# Editing a nanobody against a BspA family surface protein

The target was a BspA family leucine-rich repeat surface protein from Prevotellaceae, possibly a single domain of it.

Target sequence: CSALTKLDVTNFDTRNVTNIGYMFYCCSALTKLDLTNFDTRNVTDMSGMFVGCSALTMLDVTNFDTRNVTDMKLMFYGCSSLTELDLRSFDTSNVIYMDLMFVNCSSLTELDLTNFDTKNVTGMYGMFINCSSLTELDLTSFDTRNVSKMDEMFRNCSSLTELDLTSFDTRNVTEIDDMFSGCSSLTTLHCNDERIRQAYKMSGR

Starting nanobody: QVQLVESGGGLVQAEGSLRLSCLVSGDTSNWIAIGWYRQAPGKQREFVARIELYDLTSYADSVRGRFTISKDNSKKTLYLQMGSLQPEDTAVYYCRLREDGGYWGQGTQVTVSS

Predicted complex (target, then binder):
């Protein structure tokens, strides 16, 4: 898929598909993708769906029905040319895995996740690695009570100046290393959790 | 179950080189990343280098240009080639594989003397 600059999927019938993981893997020359005919109501696995779609400047997923999705690992990994990404239509209430979801989304200046329901999420490893153009990130809606993996979550978010993690709870977290490595502009952290505060103090950001 | 066994550590002079190996065994079909971490006495364990899905590689800034991560799938082995070693690189180096459960090796000591 790496040489394609245009891909027509308007006749692709997804009504009975449960797994669309890695469907557009490494479509690195693709600048546009029309997904308006996708019916994702039965999809449970969207992991890696857009890995390496580094030439897309726009991606419209607002018609996706994500209510049955449990796996969003790597979904937008390497979508490095996207300047915006509207996920307000996503229902994440059944999602368990968000590991590496936005790695190298390095052209996004904002990302609205206030509609995300993370109560069932266990994996947040590296979720925002190299989101280096984000200047703010509102995670006050996140429920991290079931999260076990939180390591490297904000690695190289080098433009964030302030981060409010007062909603975060590490009661079940077993992996927390390097949460703030490379957050060179992050001078203000709002957090009551002692392990996260320690990771912030000990970082060489 | 996955097992990770590191080797190749030891004592080396400053500016010297070492190659670390990590032999991987078990079912790794669900892996998402494999890499190296290190921990100096009294310090937090820190990221060194990793290979993620689709052969994407990442390095800590402190080792970029001096260390090279690679793997040989036929030998099921992950490597870390360390060059231009400095006393600050002295640490126990751990191999790590990520999937639903995280796996760590037991570590191998690297000591860089002046």
């Amino acid at each position: 898929c790496s040489a394609l600059t245009k891909l027509d999927v308007t006749n692709f019938d997804t009504r009975n598909v449960t797994n669309i993981g890695y469907m557009f893997y490494c479509c690195s020359a693709l600048t546009k993708l029309d997904l308006t005919n996708f019916d994702t109501r039965n999809v449970t696995d969207m992991s890696g769906m857009f890995v390496g779609c580094s030439a897309l400047t726009m991606l419209d997923v607002t018609n996706f029905d994500t209510r049955n999705v449990t796996d969003m690992k790597l979904m937008f990994y390497g979508c490095s040319s996207l300047t915006e990404l509207d996920l307000r239509s996503f229902d994440t209430s059944n999602v368990i895995y968000m590991d590496l979801m936005f790695v190298n989304c390095s052209s996004l200046t904002e990302l609205d996740l206030t509609n995300f329901d993370t109560k069932n999420v266990t994996g947040m490893y590296g979720m925002f690695i190299n989101c280096s153009s984000l200047t703010e990130l509102d995670l006050t809606s996140f429920d991290t009570r079931n999260v076990s993996k939180m390591d490297e979550m904000f690695r190289n978010c080098s433009s964030l100046t302030e981060l409010d993690l007062t909603s975060f709870d590490t009661r079940n977290v077993t992996e927390i290393d390097d949460m703030f490595s490379g957050c060179s502009s992050l001078t203000t952290l709002h957090c009551n959790d002692e392990r996260i505060r320690q990771a912030y103090k000990m970082s060489g950001r | 179950q996955v097992q990770l066994v590191e080797s190749g550590g030891g004592l080396v002079q400053a500016e010297g080189s070492l190659r670390l190996s990590c032999l991987v065994s078990g079912d790794t079909s669900n892996w998402i990343a494999i890499g190296w971490y290190r921990q100096a006495p009294g310090k937090q364990r820190e990221f060194v280098a990793r290979i993620e899905l689709y052969d994407l590689t990442s390095y800590a800034d402190s080792v970029r240009g001096r260390f090279t991560i690679s793997k040989d799938n036929s030998k099921k082995t992950l490597y870390l080639q360390m060059g231009s070693l400095q006393p600050e690189d002295t640490a126990v180096y751990y191999c790590r594989l990520r999937e639903d459960g995280g796996y760590w090796g037991q570590g191998t000591q690297v000591t860089v003397s002046s």

The structures and outcomes below are all model predictions, untested by experiment.

## Trial 1: Y54T and R98L

Y54T with R98L left predicted affinity about unchanged, so the starting design remained the incumbent. In the binder's CDR2, Thr54 gave up packing against target Tyr22 and Tyr25. In CDR3, Leu98 lost a salt bridge to target Asp151 but met Leu100 and removed a positive charge near Lys149. The pose shifted, and gains may have offset losses.

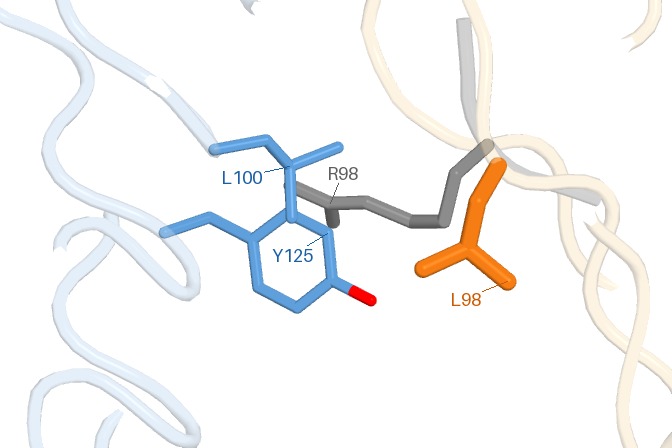
R98L near target Leu100 and Tyr125, with the old side chain gray, the new orange and target residues blue. Here and below, any dashes link polar atoms that lie close in one sampled model; some don't hold up in repeat predictions, and the text doesn't count them.

## Trial 2: E99Q and D100N

With E99Q and D100N, predicted affinity was higher, and this became the incumbent. Gln99 kept a backbone hydrogen bond to target Lys149, while Asn100 left target Tyr97 and only grazed Ser148 and Lys149. These contacts did not explain the gain, though removing negative charge from CDR3 may have suited the target's acidic patch.

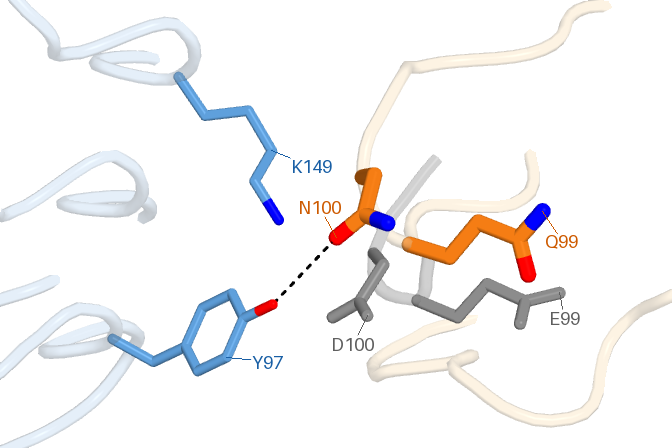
E99Q and D100N with target Tyr97 and Lys149.

## Trial 3: Y54F and G102D

Y54F plus G102D made binding far less likely, by the model. Binder Tyr54 had hydrogen-bonded to target Ser47, and Gly102's backbone to target Glu175. Phenylalanine lacks the hydroxyl, and aspartate may have been repelled by Glu175 in this pose, but no reliable structure emerged to check either idea.

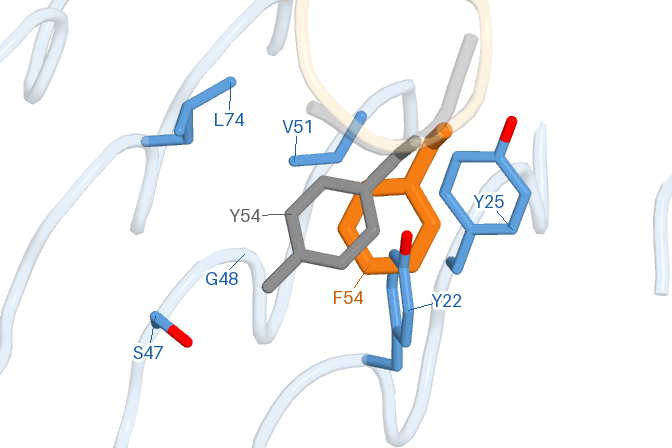
Y54F laid onto the earlier pose, near target Tyr22, Tyr25 and Ser47.

## Trial 4: R98Q and G102D

Pairing R98Q with G102D lowered predicted affinity sharply. Binder Arg98 had formed salt bridges with target Asp151 and Glu152, which neutral glutamine could not replace. The variant's placement was uncertain, and neither edit could be blamed alone.

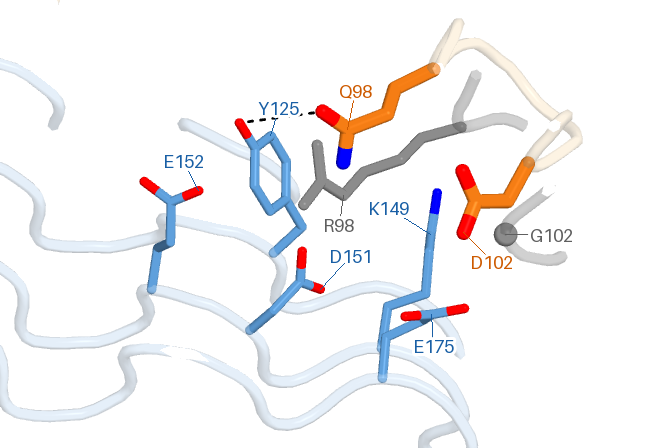
R98Q and G102D with target Asp151, Glu152 and Glu175.

## Trial 5: R50L and G102L

The R50L and G102L variant was expected to be a much weaker binder. No convincing pose emerged. Leucine could not reproduce binder Arg50's salt bridge to target Glu152 or hydrogen bond to Tyr125, and added bulk at 102 may have disturbed the backbone contact with target Glu175.

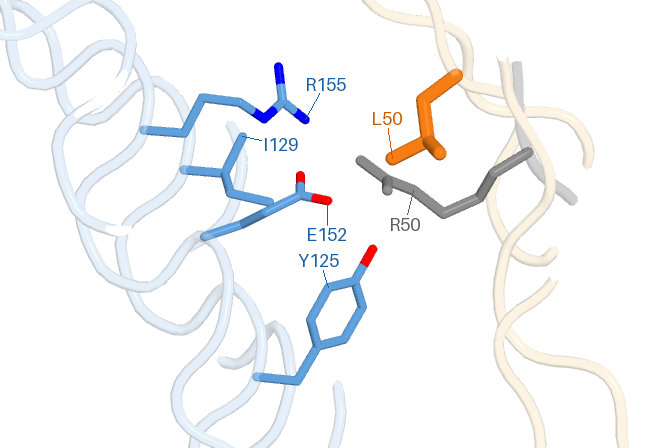
R50L beside target Tyr125, Glu152 and Arg155.

## Trial 6: I32L and L56T

Predicted affinity fell steeply with I32L and L56T. In CDR1, Ile32 had rested against target Lys73, while CDR2's Leu56 touched target Val51 and Tyr77. Altered branching and a smaller, polar side chain may have loosened this packing, though the complex could not be modelled confidently.

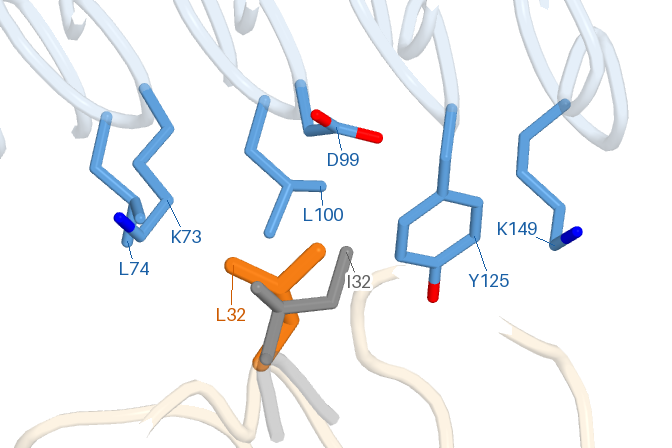
I32L among target Lys73, Leu100 and Tyr125.

## Trial 7: Y54F

Y54F alone was less likely to bind, by the model. Its pose was uncertain, suggesting that this incumbent relied on the tyrosine hydroxyl, probably for bonding to target Ser47. The larger drop in trial 3 implied that G102D had done additional harm there.

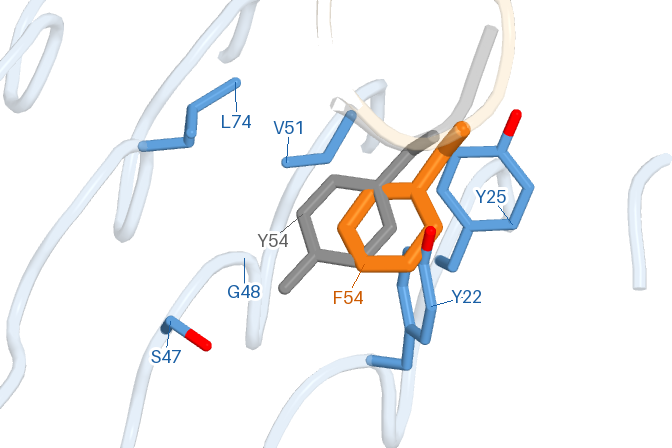
Y54F overlaid on the earlier pose, beside target Tyr25, Ser47 and Leu74.

## Trial 8: Y54P and L56F

Y54P and L56F gave far lower predicted affinity. Proline removed the aromatic ring that had lain against target Tyr22 and Tyr25 and constrained the backbone, while Phe56 may have crowded target Val51 and Tyr77. No dependable pose was found.

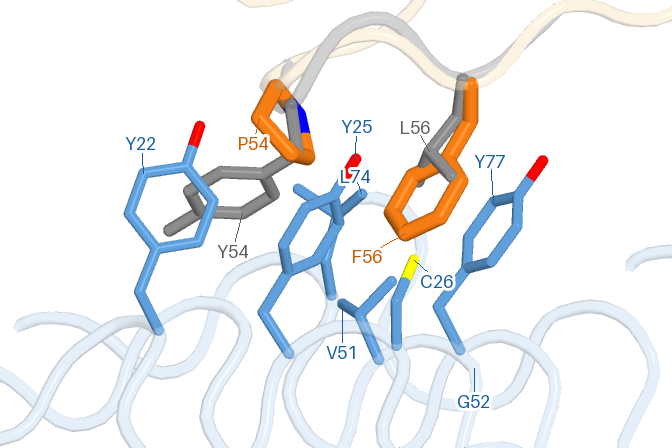
Y54P and L56F on the earlier pose, with target Tyr25, Val51 and Tyr77.

## Trial 9: Y54K and N100T

By the model, Y54K with N100T was much less likely to bind. Lysine put a flexible, charged chain where a ring had met target Tyr22, Tyr25 and Leu74. Binder Asn100 had made little contact, so Lys54 was the likelier cause, but the variant's placement was unresolved.

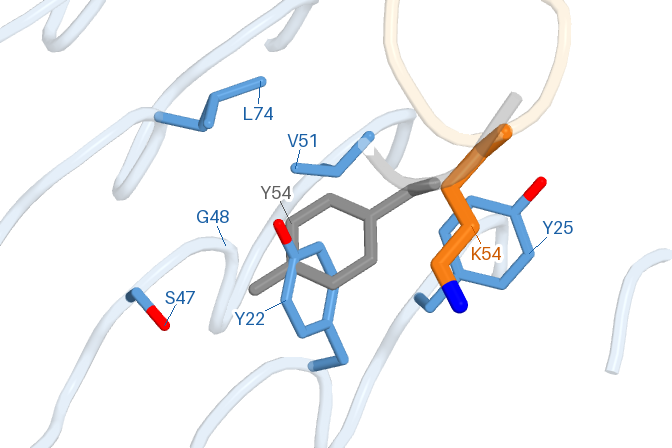
Y54K near target Tyr22, Tyr25 and Leu74.

## Trial 10: I32Y and R96Q

Combining I32Y and R96Q was expected to give a far weaker binder. Glutamine removed the charge behind binder Arg96's salt bridges to target Asp151 and Glu175, and tyrosine may have been too bulky beside target Lys73. The model offered no trustworthy pose.

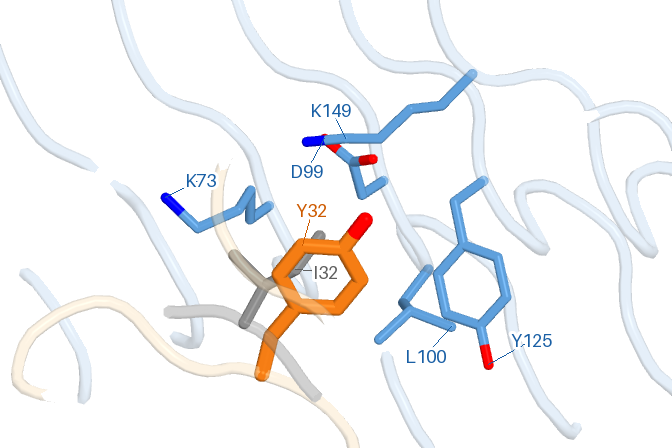
I32Y with target Lys73, Asp99 and Tyr125.

## Trial 11: E52D and Y54F

E52D with Y54F raised predicted affinity, and both were carried forward. The shorter Asp52 kept the hydrogen bond to target Tyr77, while Phe54 left target Ser47 and settled among Tyr25, Val51, Leu74 and Tyr77. The pose shifted, and binder Arg50 gained a salt bridge to target Asp151.

Since Y54F alone had hurt, its effect depended on residue 52. Plausibly, the shorter acid let the ring reach a hydrophobic patch where no hydroxyl was needed.

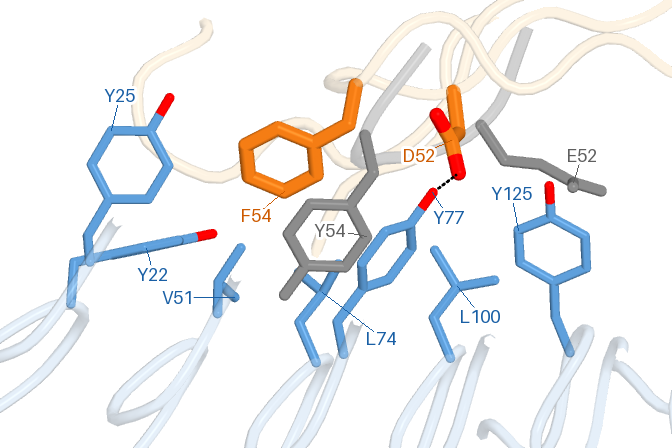
E52D and Y54F near target Tyr25, Val51 and Tyr77, with the old binder laid onto the new pose.

## Trial 12: R50N and R98Y

R50N and R98Y produced what was expected to be a weaker binder. The arginines' salt bridges across target Asp151, Glu152 and Glu175 disappeared. In a different pose, Asn50 made no lasting contact, and Tyr98 lay against target Leu74, Leu100 and Tyr125, apparently a poor exchange for charge pairing.

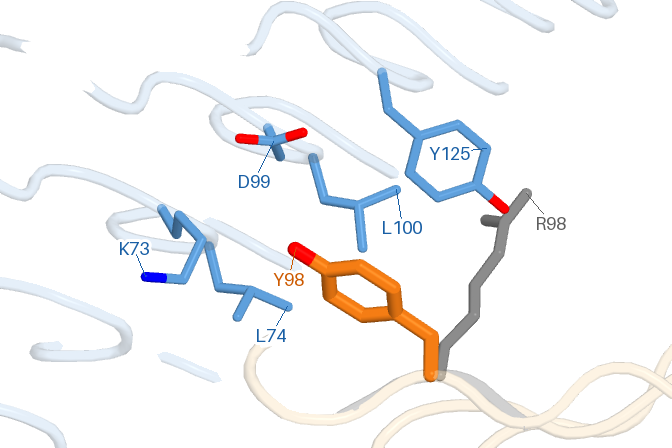
R98Y in the new pose, with target Leu74, Leu100 and Tyr125.

## Trial 13: D52V and F54Y

Predicted affinity was lower after D52V and F54Y. Val52 still touched target Tyr77 but could not hydrogen-bond to it. Tyr54 returned toward target Tyr22 and Ser47, and the shifted pose put binder Arg50 near target Arg155, a potentially repulsive pairing.

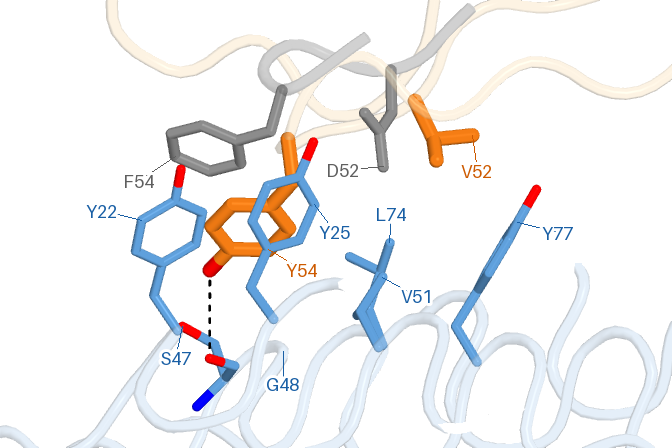
D52V and F54Y in the new pose, with target Tyr22, Ser47 and Tyr77.

## Trial 14: G102D

G102D alone was more likely to bind, by the model, and became the incumbent. Binder Gly102 no longer had a steady partner, whereas Asp102 formed a salt bridge with target Lys149. In trials 3 and 4, the same edit had replaced a glycine bonded to target Glu175, so the intervening pose shift probably made the acid useful.

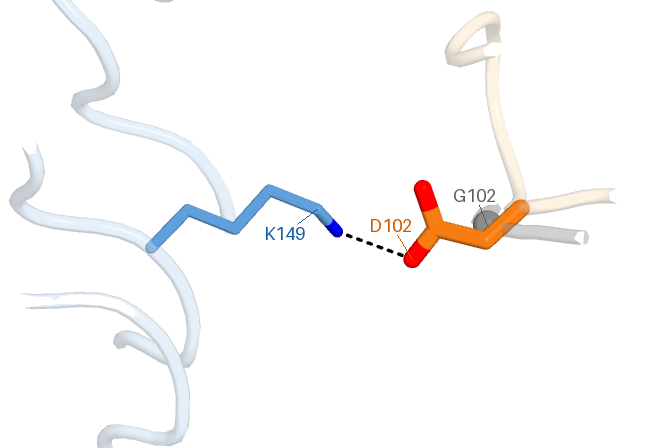
G102D beside target Lys149.

## Trial 15: I32W and S58N

I32W and S58N greatly reduced predicted affinity. Binder Ile32 had nestled among target Lys73, Leu74, Asp99, Leu100 and Tyr125; the larger tryptophan kept the leucines and reached Tyr77 as the pose moved. Asn58 lost serine's hydrogen bonds to target Glu152 and Arg155. Either change could have been responsible.

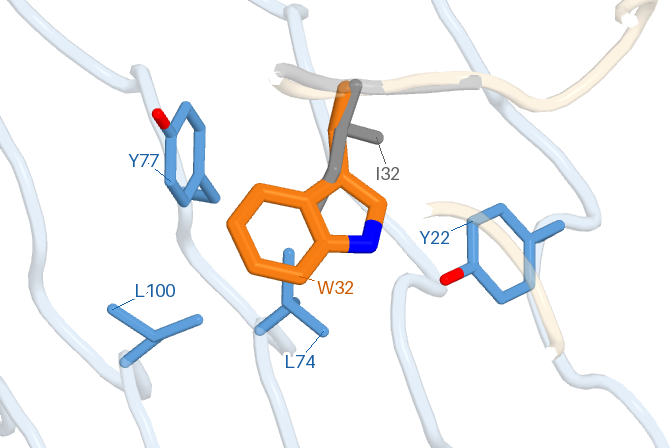
I32W in the new pose, with target Leu74, Tyr77 and Leu100.

## Trial 16: T57I

T57I was expected to make a much weaker binder. This CDR2 position kept its backbone hydrogen bond to target Arg155, and binder Leu53 merely traded target Tyr22 for Leu74. The contacts did not explain so large a loss.

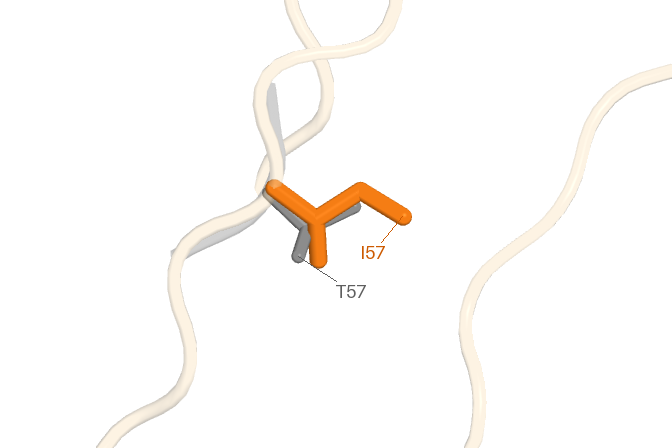
T57I, with no target residue close enough to draw.

## Trial 17: F54M and Y59N

F54M with Y59N was about as likely to bind, by the model, and the incumbent stayed. Met54 retained packing against target Tyr25, Val51 and Tyr77, though not Leu74, suggesting that a flexible hydrophobic chain could stand in for the ring. Binder residue 59 only brushed target Asp178 either way.

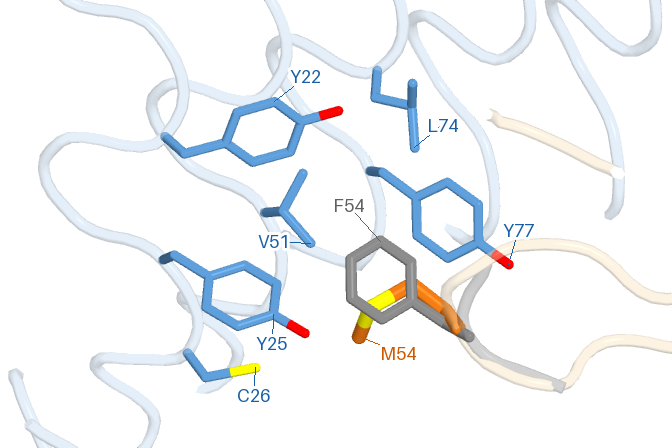
F54M among target Tyr25, Val51 and Tyr77.

## Trial 18: D52P

D52P brought a large drop in predicted affinity. Proline stayed against target Tyr77 but lost the hydrogen bond, and the pose shifted, taking binder Ala33 and Arg50 off target Tyr125. Both the missing bond and a stiffer loop may have contributed.

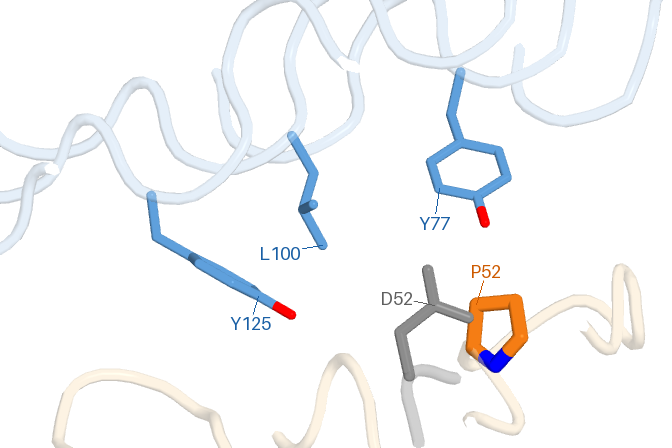
D52P with target Tyr77, Leu100 and Tyr125.

## The design with E52D, Y54F, E99Q, D100N and G102D

The best design came from trial 14, with a confidently modelled interface and far higher predicted affinity than the start.

Final sequence: QVQLVESGGGLVQAEGSLRLSCLVSGDTSNWIAIGWYRQAPGKQREFVARIDLFDLTSYADSVRGRFTISKDNSKKTLYLQMGSLQPEDTAVYYCRLRQNGDYWGQGTQVTVSS

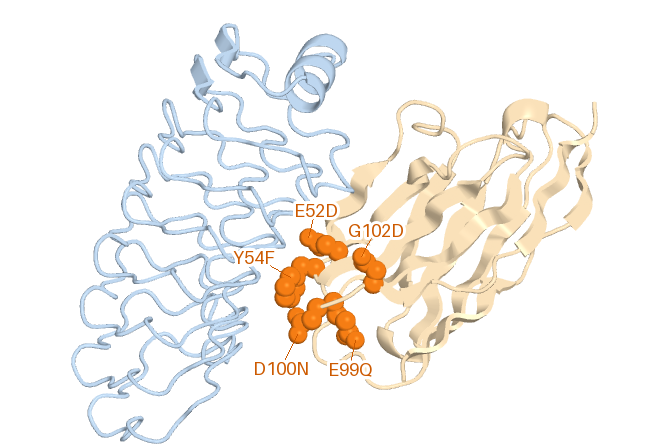
The final complex, with the target pale blue, the binder pale orange and the changed side chains as orange spheres.

## What this target wants

The predictions favored binder arginines at 50, 96 and 98 facing target Asp151, Glu152 and Glu175, plus, in the final pose, Asp102 opposite target Lys149. Neutral amides were preferred jointly at binder positions 99 and 100, with Asn100 eventually hydrogen-bonding to target Lys73 and Tyr97.

In CDR2, they favored a short hydrogen-bonding acid at 52 for target Tyr77, together with hydrophobic phenylalanine, or perhaps methionine, at 54. Binder Ile32 was best left in its niche by target Leu100 and Tyr125, as were the small, polar Thr57 and Ser58 by target Arg155.

They disfavored isoleucine at 57, proline at 52, and combinations that reshaped residue 32 or put proline or lysine at 54. No variant that removed an interface arginine was predicted to bind better.